# Designing a nanobody against a HEPN domain-containing protein

Target, a HEPN domain-containing protein: MLIFILSSMDRSRDLLMDAEDFLGAAKDLFERGRWSKVCFNAQQAAELALKAVLQKLGMERRTHSLVDLLAELLKHMEEAGNFVDDVKILDQYYIPTRYANAFASGPAKDKYTEQQAKDAIERATKILEWARRHVL

Starting nanobody (numbered sequentially, not by an antibody scheme): QVQLVESGGGLVRTGGSLRLSCAASGSDVDIFMTKWYRQAPGLQREWIATILSSGNTKYASSVEGRFTGSRENEETVYLYLNNLEPEDTAVYYCEVLLYKGLTEYWGQGTQVTVSS

In silico complex, binder last:
Amino acid sequence: MLIFILSSMDRSRDLLMDAEDFLGAAKDLFERGRWSKVCFNAQQAAELALKAVLQKLGMERRTHSLVDLLAELLKHMEEAGNFVDDVKILDQYYIPTRYANAFASGPAKDKYTEQQAKDAIERATKILEWARRHVL
Amino acid sequence: QVQLVESGGGLVRTGGSLRLSCAASGSDVDIFMTKWYRQAPGLQREWIATILSSGNTKYASSVEGRFTGSRENEETVYLYLNNLEPEDTAVYYCEVLLYKGLTEYWGQGTQVTVSS
């Protein structure tokens, strides 16, 4: 029991640290005008932040779907409902090949805007700050 | 497919009461949040109540103290309308947010008519 609890806390903190790394990368890429990569890294930050909270609760999920992760968290934490719109928007930035092709021809970077990148960072930041309060 | 049905509307006299029902049917239905709205003829749709799966509720000031929402089970939410007034005449709609997929559904509405 105690060893399992301590191991679960360690894994949730590792996930949170990885989430912070991705958010930092998104902010660095924003300074360089790399909008599509900003959005992807913001999605990755949110994904790992939500997985960190699930791990704190003793749950592991391997999905990339922020909607699925948040739906699971809502069963235990009503306040996660504040992020429903955030995860629906950020989920669009996880890059399957089909999603990238939907923006017409040209490099993927040409399909994203500065405003989308800024918005993605803001949404991921809210989720990550919430996750910190529940993991740390 | 999930289908959402409101029921329980009708014609009542001033001071009367009705119980509206918002029922979802389909596989894997589990409602996290229900919002009730109403729309009187010629007016914009008005939010009136929110009911969470926890039982927590919130009401618009226009109906607070007269209307009470409650969660019956994973698939059904009620709205009790008490001390009805002619100004409460409207079509009443429910909107639900399900846990699975965080999917939103709307009902077709139920008519409430309050006579003098």
């Amino acid at each position: 029991m105690l060893i399992f609890i301590l191991s679960s806390m360690d894994r949730s903190r590792d996930l949170l640290m990885d989430a912070e790394d991705f958010l930092g990368a998104a902010k660095d890429l924003f300074e360089r005008g790399r909008w599509s990569k900003v959005c992807f890294n913001a999605q990755q930050a949110a994904e790992l932040a939500l997985k960190a909270v699930l791990q704190k609760l003793g749950m592991e999920r391997r999905t990339h779907s922020l909607v699925d992760l948040l739906a699971e968290l809502l069963k235990h934490m009503e306040e996660a409902g504040n992020f429903v719109d955030d995860v629906k928007i950020l989920d669009q930035y996880y890059i399957p090949t089909r999603y990238a092709n939907a923006f017409a021809s040209g490099p993927a970077k040409d399909k994203y805007t500065e405003q989308q990148a800024k918005d993605a960072i803001e949404r991921a930041t809210k989720i990550l700050e919430w996750a910190r309060r529940h993991v740390l | 497919q999930v289908q959402l049905v409101e029921s329980g509307g009708g014609l009542v006299r001033t001071g009367g009461s009705l119980r509206l029902s918002c029922a979802a049917s389909g596989s894997d239905v589990d409602i996290f949040m229900t919002k009730w709205y109403r729309q009187a003829p010629g007016l914009q749709r008005e939010w009136i109540a929110t009911i969470l799966s926890s039982g927590n509720t919130k009401y618009a000031s226009s109906v607070e103290g007269r209307f009470t929402g409650s969660r019956e089970n994973e698939e059904t939410v009620y709205l009790y309308l008490n001390n009805l007034e002619p100004e409460d005449t409207a079509v009443y709609y429910c909107e639900v947010l399900l846990y699975k997929g965080l999917t939103e559904y709307w009902g077709q509405g139920t008519q409430v008519t309050v006579s003098s």

All structures and binding effects here come from computation rather than measurement.

## Step 1: L52N and L102V

The binder's Leu52, in CDR2, rests against target Glu78. Its Leu102, in CDR3, contacts target Val67, Leu70, Ala71 and Val84, and hydrogen-bonds through its backbone to Lys88. How does the L52N/L102V variant compare with the starting design in predicted affinity?

Result: It falls far short, and no reliable binding pose emerges. Valine may be too short for the hydrophobic patch, but the two mutations cannot be separated.

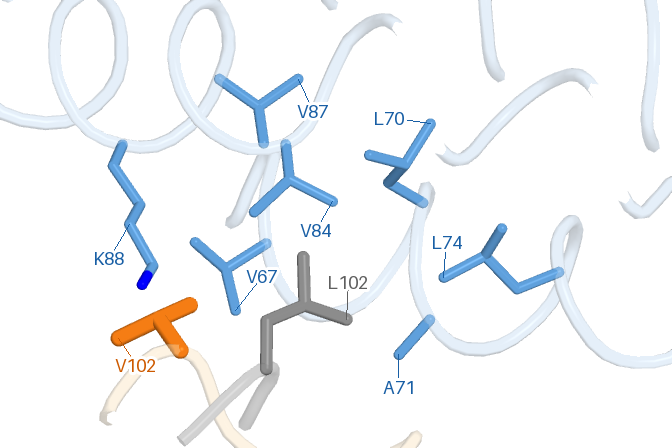
L102V, overlaid on the earlier pose near target Val67, Leu70, Ala71 and Val84, with the old side chain gray, the new one orange and target residues blue. These views use one predicted model apiece and draw its polar contacts as dashes; the discussion ignores those that don't recur across predictions.

## Step 2: F32Y

The binder's Phe32, in CDR1, lies against target Leu74 and Glu78. Is F32Y likely to make the binder stickier?

Result: Yes, it is predicted to be stickier, and this becomes the working design. Tyr32 keeps the Leu74 contact but not the one with Glu78. A ring with a hydroxyl may suit this partly polar surface, though no new contact explains the gain.

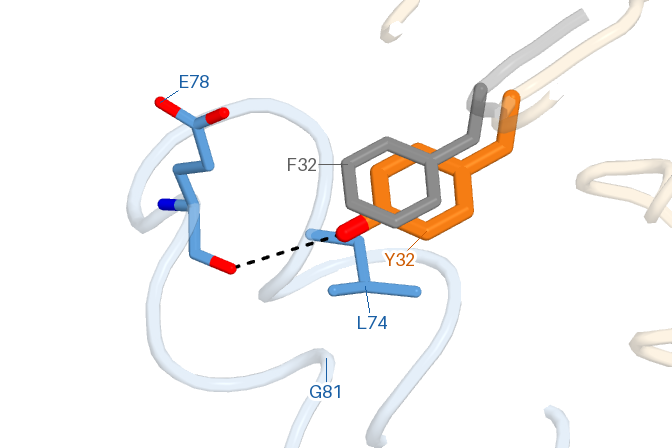
F32Y beside target Leu74, Glu78 and Gly81.

## Step 3: M33S

The binder's Met33, in CDR1, has no lasting contact with the target. Does M33S enhance binding?

Result: No, predicted binding is essentially unaltered, so Met33 stays. The smaller, polar serine also makes no lasting contact.

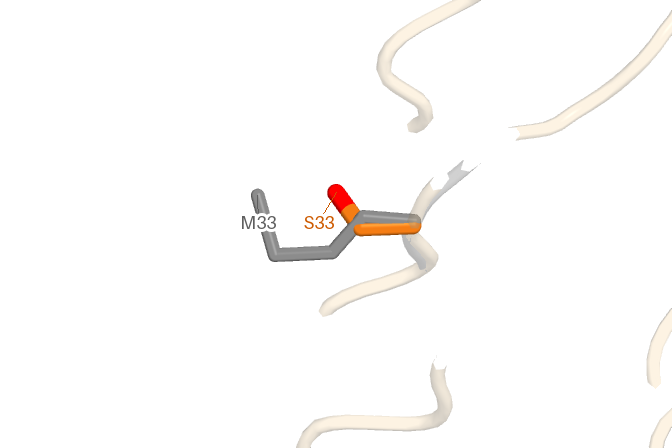
M33S, with no target residue close enough to draw.

## Step 4: L52F and E104R

The binder's Leu52 rests on target Glu78, while Glu104 in CDR3 only grazes target Lys88. Will the target be bound less tightly after L52F and E104R?

Result: No, about equally tightly in the prediction, and neither mutation is kept. Phe52 still meets Glu78. Arg104 forms a salt bridge with target Asp85 but sits near the positive Lys88, so attraction and repulsion may cancel.

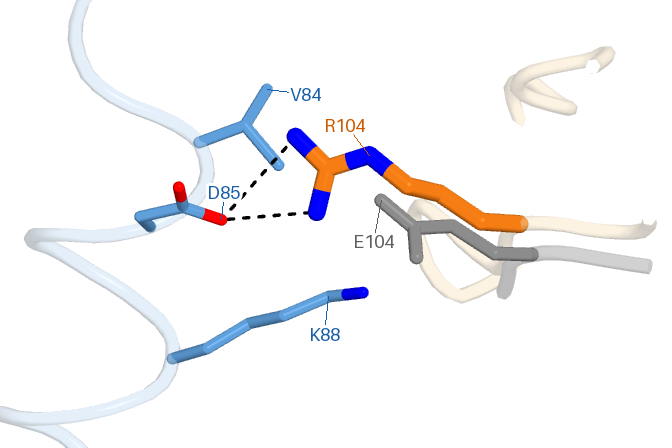
E104R beside target Val84, Asp85 and Lys88.

## Step 5: L52F

The same mutation at binder Leu52, next to target Glu78, now comes alone. Does L52F disrupt the association?

Result: No, the modelled association is largely unaffected, and the working design stands. The ring covers Glu78 much as leucine does. This also suggests that E104R contributes little in step 4.

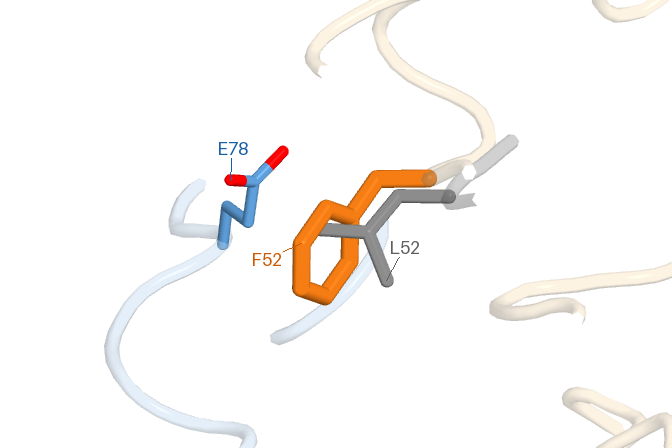
L52F beside target Glu78.

## Step 6: K100E

The binder's Lys100, in CDR3, makes no persistent target contact. How does the K100E variant compare with the working design?

Result: Its predicted affinity falls short, so Lys100 stays. Glu100 makes no persistent contact either, which leaves the loss unexplained. Reversing the charge might alter longer-range electrostatics or the loop's shape.

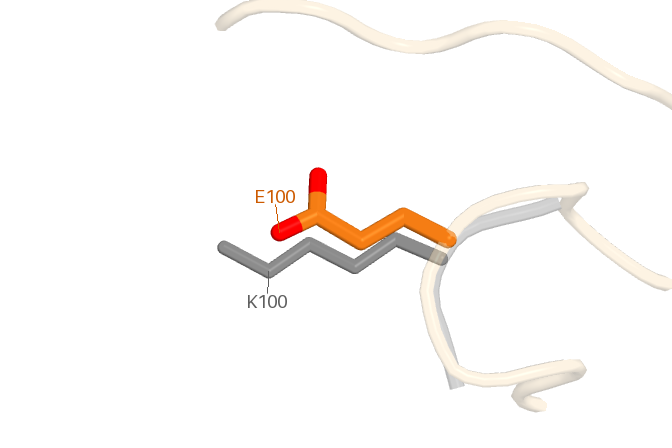
K100E, with no target residue within drawing range.

## Step 7: Y32K and Y99L

The binder's Tyr32 touches target Leu74, and its CDR3 residue Tyr99 lies over Leu74 and Lys75. Are Y32K and Y99L likely to make it stickier?

Result: No, it is predicted to be less sticky, and both tyrosines stay. Lys32 still reaches Leu74, Leu99 adds target Ala71 to its contacts, and binder Met33 now meets target Gly81. Broad rings may cover this helical surface better despite those additions, but neither mutation can be blamed individually.

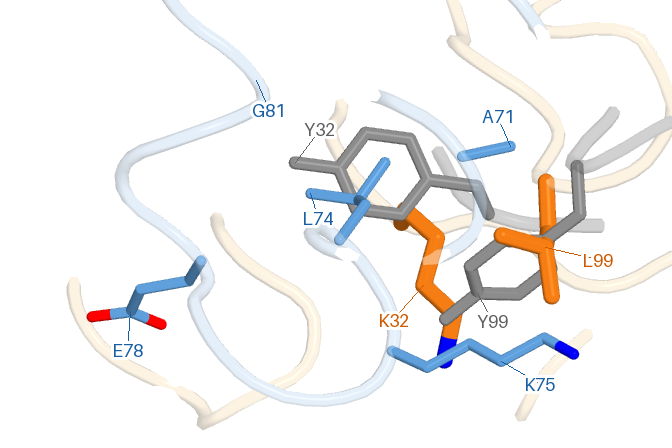
Y32K and Y99L beside target Ala71, Leu74, Lys75, Glu78 and Gly81.

## Step 8: T103R

The binder's Thr103, in CDR3, does not regularly touch the target. Does T103R enhance binding?

Result: No, computed binding is about the same, and the mutation is set aside. Despite its length and charge, arginine finds no steady partner on the target.

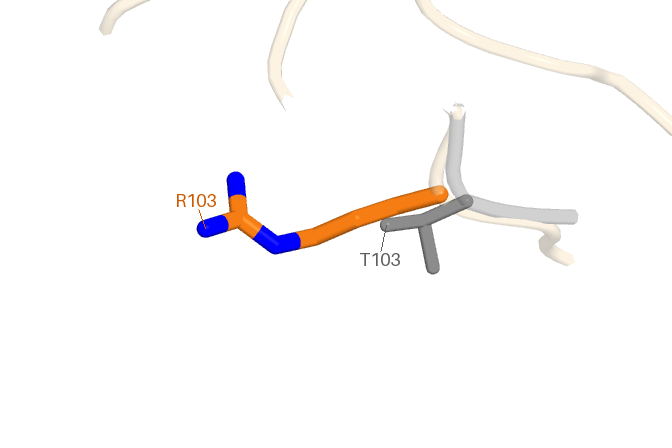
T103R, with no target residue near enough to show.

## Step 9: M33S and L52F

Binder Met33 lacks a lasting target contact, and Leu52 rests on target Glu78. Will the target be bound less tightly after M33S and L52F together?

Result: No, it is predicted to be bound more tightly, and both mutations enter the working design. Ser33 remains out of contact and Phe52 stays on Glu78, but binder Tyr32 gains contacts with target Glu78 and Gly81. Neither mutation helps alone, so they appear to cooperate, perhaps by letting Tyr32 settle against the target.

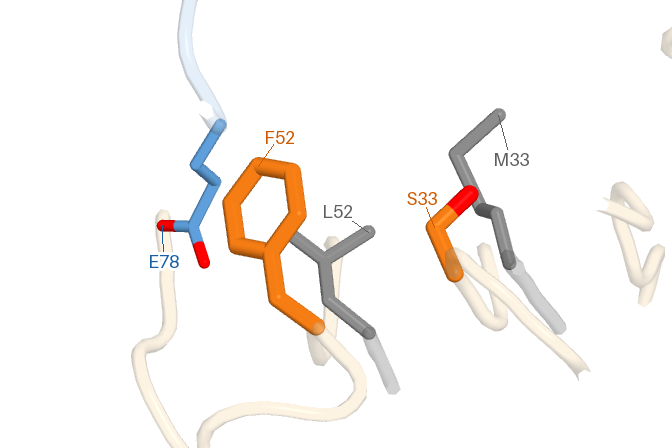
M33S and L52F, with target Glu78.

## Step 10: L102R

The binder's Leu102 sits among target Val67, Leu70, Ala71 and Val84, its backbone bonded to Lys88. Does L102R disrupt the association?

Result: Yes, the predicted association is severely disrupted, with no dependable pose, and Leu102 stays. A long, charged side chain probably fits poorly in this hydrophobic patch, especially beside the target's positive Lys88.

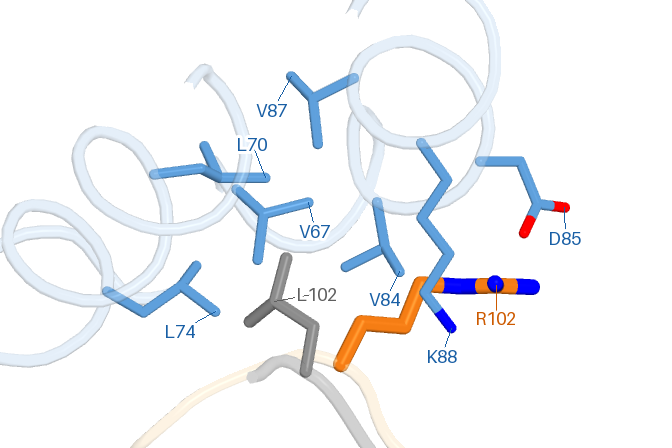
L102R, overlaid on the earlier pose near target Val67, Leu70, Val84 and Lys88.

## Step 11: N56Y

The binder's Asn56, in CDR2, hydrogen-bonds to target Glu78. How does the N56Y variant compare with the working design?

Result: It falls far short in predicted affinity and is dropped. No trustworthy pose is found. The bulky ring likely cannot reproduce the compact amide's bond to the carboxylate, and may crowd the site.

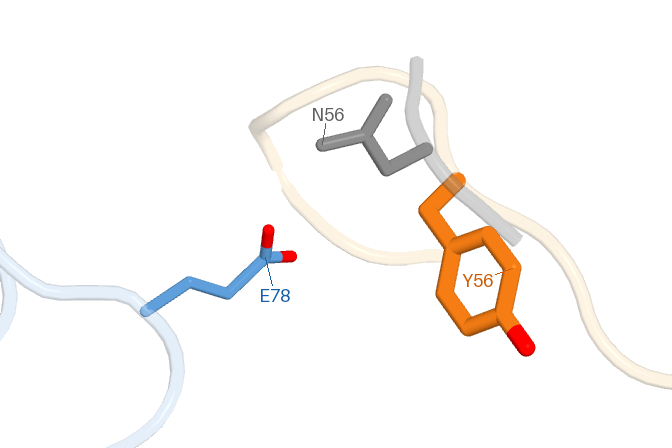
N56Y beside target Glu78.

## Step 12: Y32H and F52Y

Binder Tyr32 now contacts target Leu74, Glu78 and Gly81 and hydrogen-bonds to the Glu78 backbone. Binder Phe52 also lies against Glu78. Are Y32H and F52Y likely to make the binder stickier?

Result: No, the prediction is less sticky, and neither is kept. His32 loses Gly81 but retains the other interactions, while Tyr52 still meets Glu78. The smaller histidine ring may cover too little surface, though the added hydroxyl at position 52 could also be responsible.

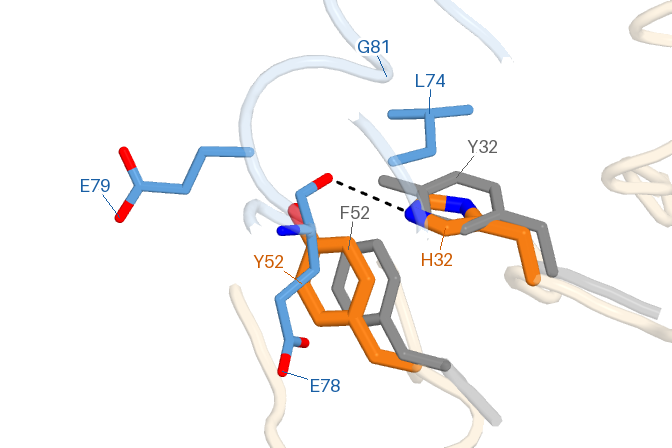
Y32H and F52Y beside target Leu74, Glu78, Glu79 and Gly81.

## Step 13: L102I

Binder Leu102 occupies the patch formed by target Val67, Leu70, Ala71 and Val84, with its backbone bond to Lys88. Does L102I enhance binding?

Result: No, it greatly reduces predicted binding, so leucine stays. Ile102 keeps all those interactions and also presses against Lys88, while binder Glu104 is no longer near the like-charged target Asp85. These contacts do not explain so large a loss. Isoleucine branches closer to the backbone, which may strain the fit or the loop.

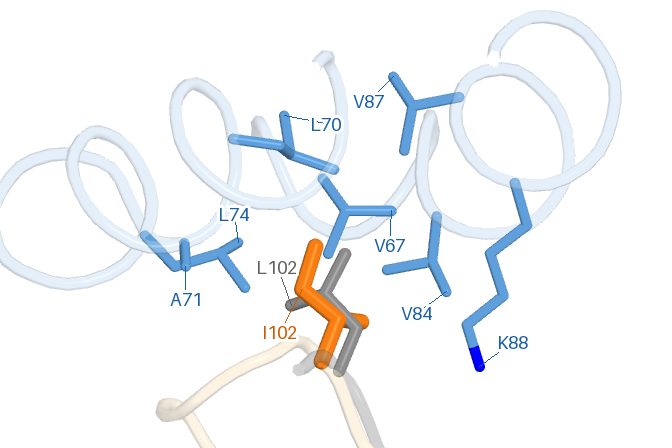
L102I among target Val67, Leu70, Ala71, Val84 and Lys88.

## Step 14: I31D and T103R

Neither binder Ile31, in CDR1, nor Thr103 has a steady target contact. Will the target be bound less tightly after I31D and T103R?

Result: Yes, less tightly in the model, and the pair is discarded. Asp31 only brushes target Lys75, and Arg103 stays out of contact. Binder Asn56 gains packing against target Glu78, but binder Tyr32 loses its Leu74 and Glu78 contacts, including the hydrogen bond. Because T103R is neutral in step 8, a disturbance of CDR1 by Asp31 is the likelier cause, though I31D is not tested alone.

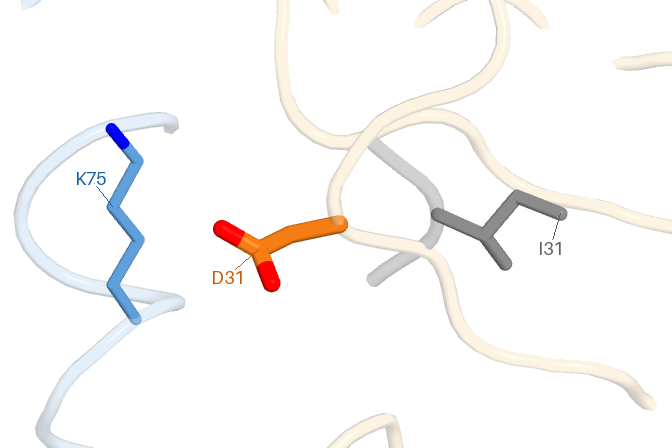
I31D near target Lys75, with the old binder overlaid on the new pose.

## Step 15: S54R and G101M

The binder's Ser54, in CDR2, hydrogen-bonds to target Glu78, and Gly101 in CDR3 lightly touches target Val67 and Lys88. Do S54R and G101M disrupt the association?

Result: Yes, the predicted association weakens, and neither is kept. Arg54 merely skims target residues Leu74 through Glu78, forming no salt bridge, and Met101 grazes target Val67 and Asp68. The lost serine hydrogen bond is a plausible cause, as is the loss of glycine's flexibility.

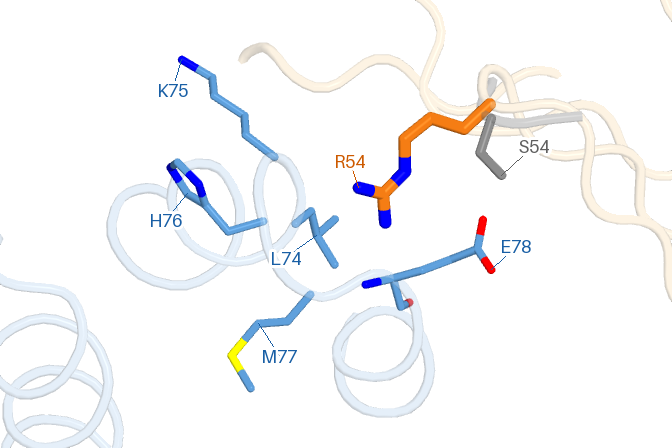
S54R beside target Leu74, Lys75, His76, Met77 and Glu78.

## Step 16: L98V and T103R

Binder Leu98 and Thr103, both in CDR3, have no lasting target contacts. How does the L98V/T103R variant compare with the working design?

Result: It outperforms the working design in predicted affinity, and both mutations are kept. Neither new side chain steadily touches the target, so the contacts offer no explanation. The pair may help shape CDR3, but L98V is never tested alone and cannot take sole credit.

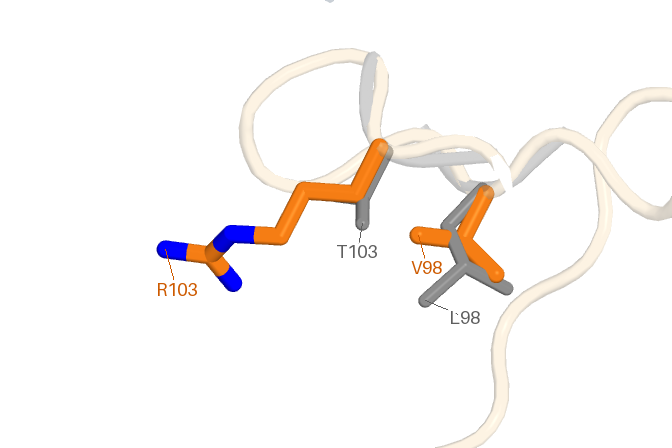
L98V and T103R, with no target residue close enough to draw.

## What this target wants from a binder

The best design carries F32Y, M33S, L52F, L98V and T103R. Its predicted binding is far better than that of the starting design, and its interface is modelled with confidence.

Final sequence: QVQLVESGGGLVRTGGSLRLSCAASGSDVDIYSTKWYRQAPGLQREWIATIFSSGNTKYASSVEGRFTGSRENEETVYLYLNNLEPEDTAVYYCEVLVYKGLREYWGQGTQVTVSS

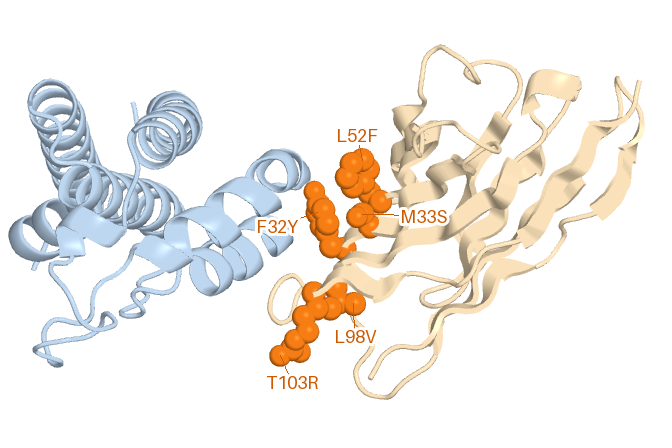
The final complex, with the target pale blue, the binder pale orange and side chains that differ from the start as orange spheres.

On the target's helical hydrophobic patch of Val67, Leu70, Ala71 and Val84, the predictions favor leucine at binder position 102, its backbone bonded to Lys88. Binder Leu97, never varied, adds contact with Val84, and binder Tyr99 covers Leu74 and Lys75. Binder Glu104 forms a salt bridge with Lys88, although it lies near the like-charged Asp85.

Around target Glu78, they favor the binder's small hydrogen-bond donors Ser54 and Asn56, together with Tyr32, which spans Leu74, Glu78 and Gly81. Phe52 helps when paired with Ser33. Away from direct contact, Val98 and Arg103 are favored as a pair.

The predictions argue most strongly against replacing binder Leu102, even with isoleucine, and against a bulky ring at position 56. They also disfavor glutamate at position 100. With less certainty, since the mutations come in pairs, they discourage aspartate at 31, arginine at 54, and replacing Tyr32 or Tyr99.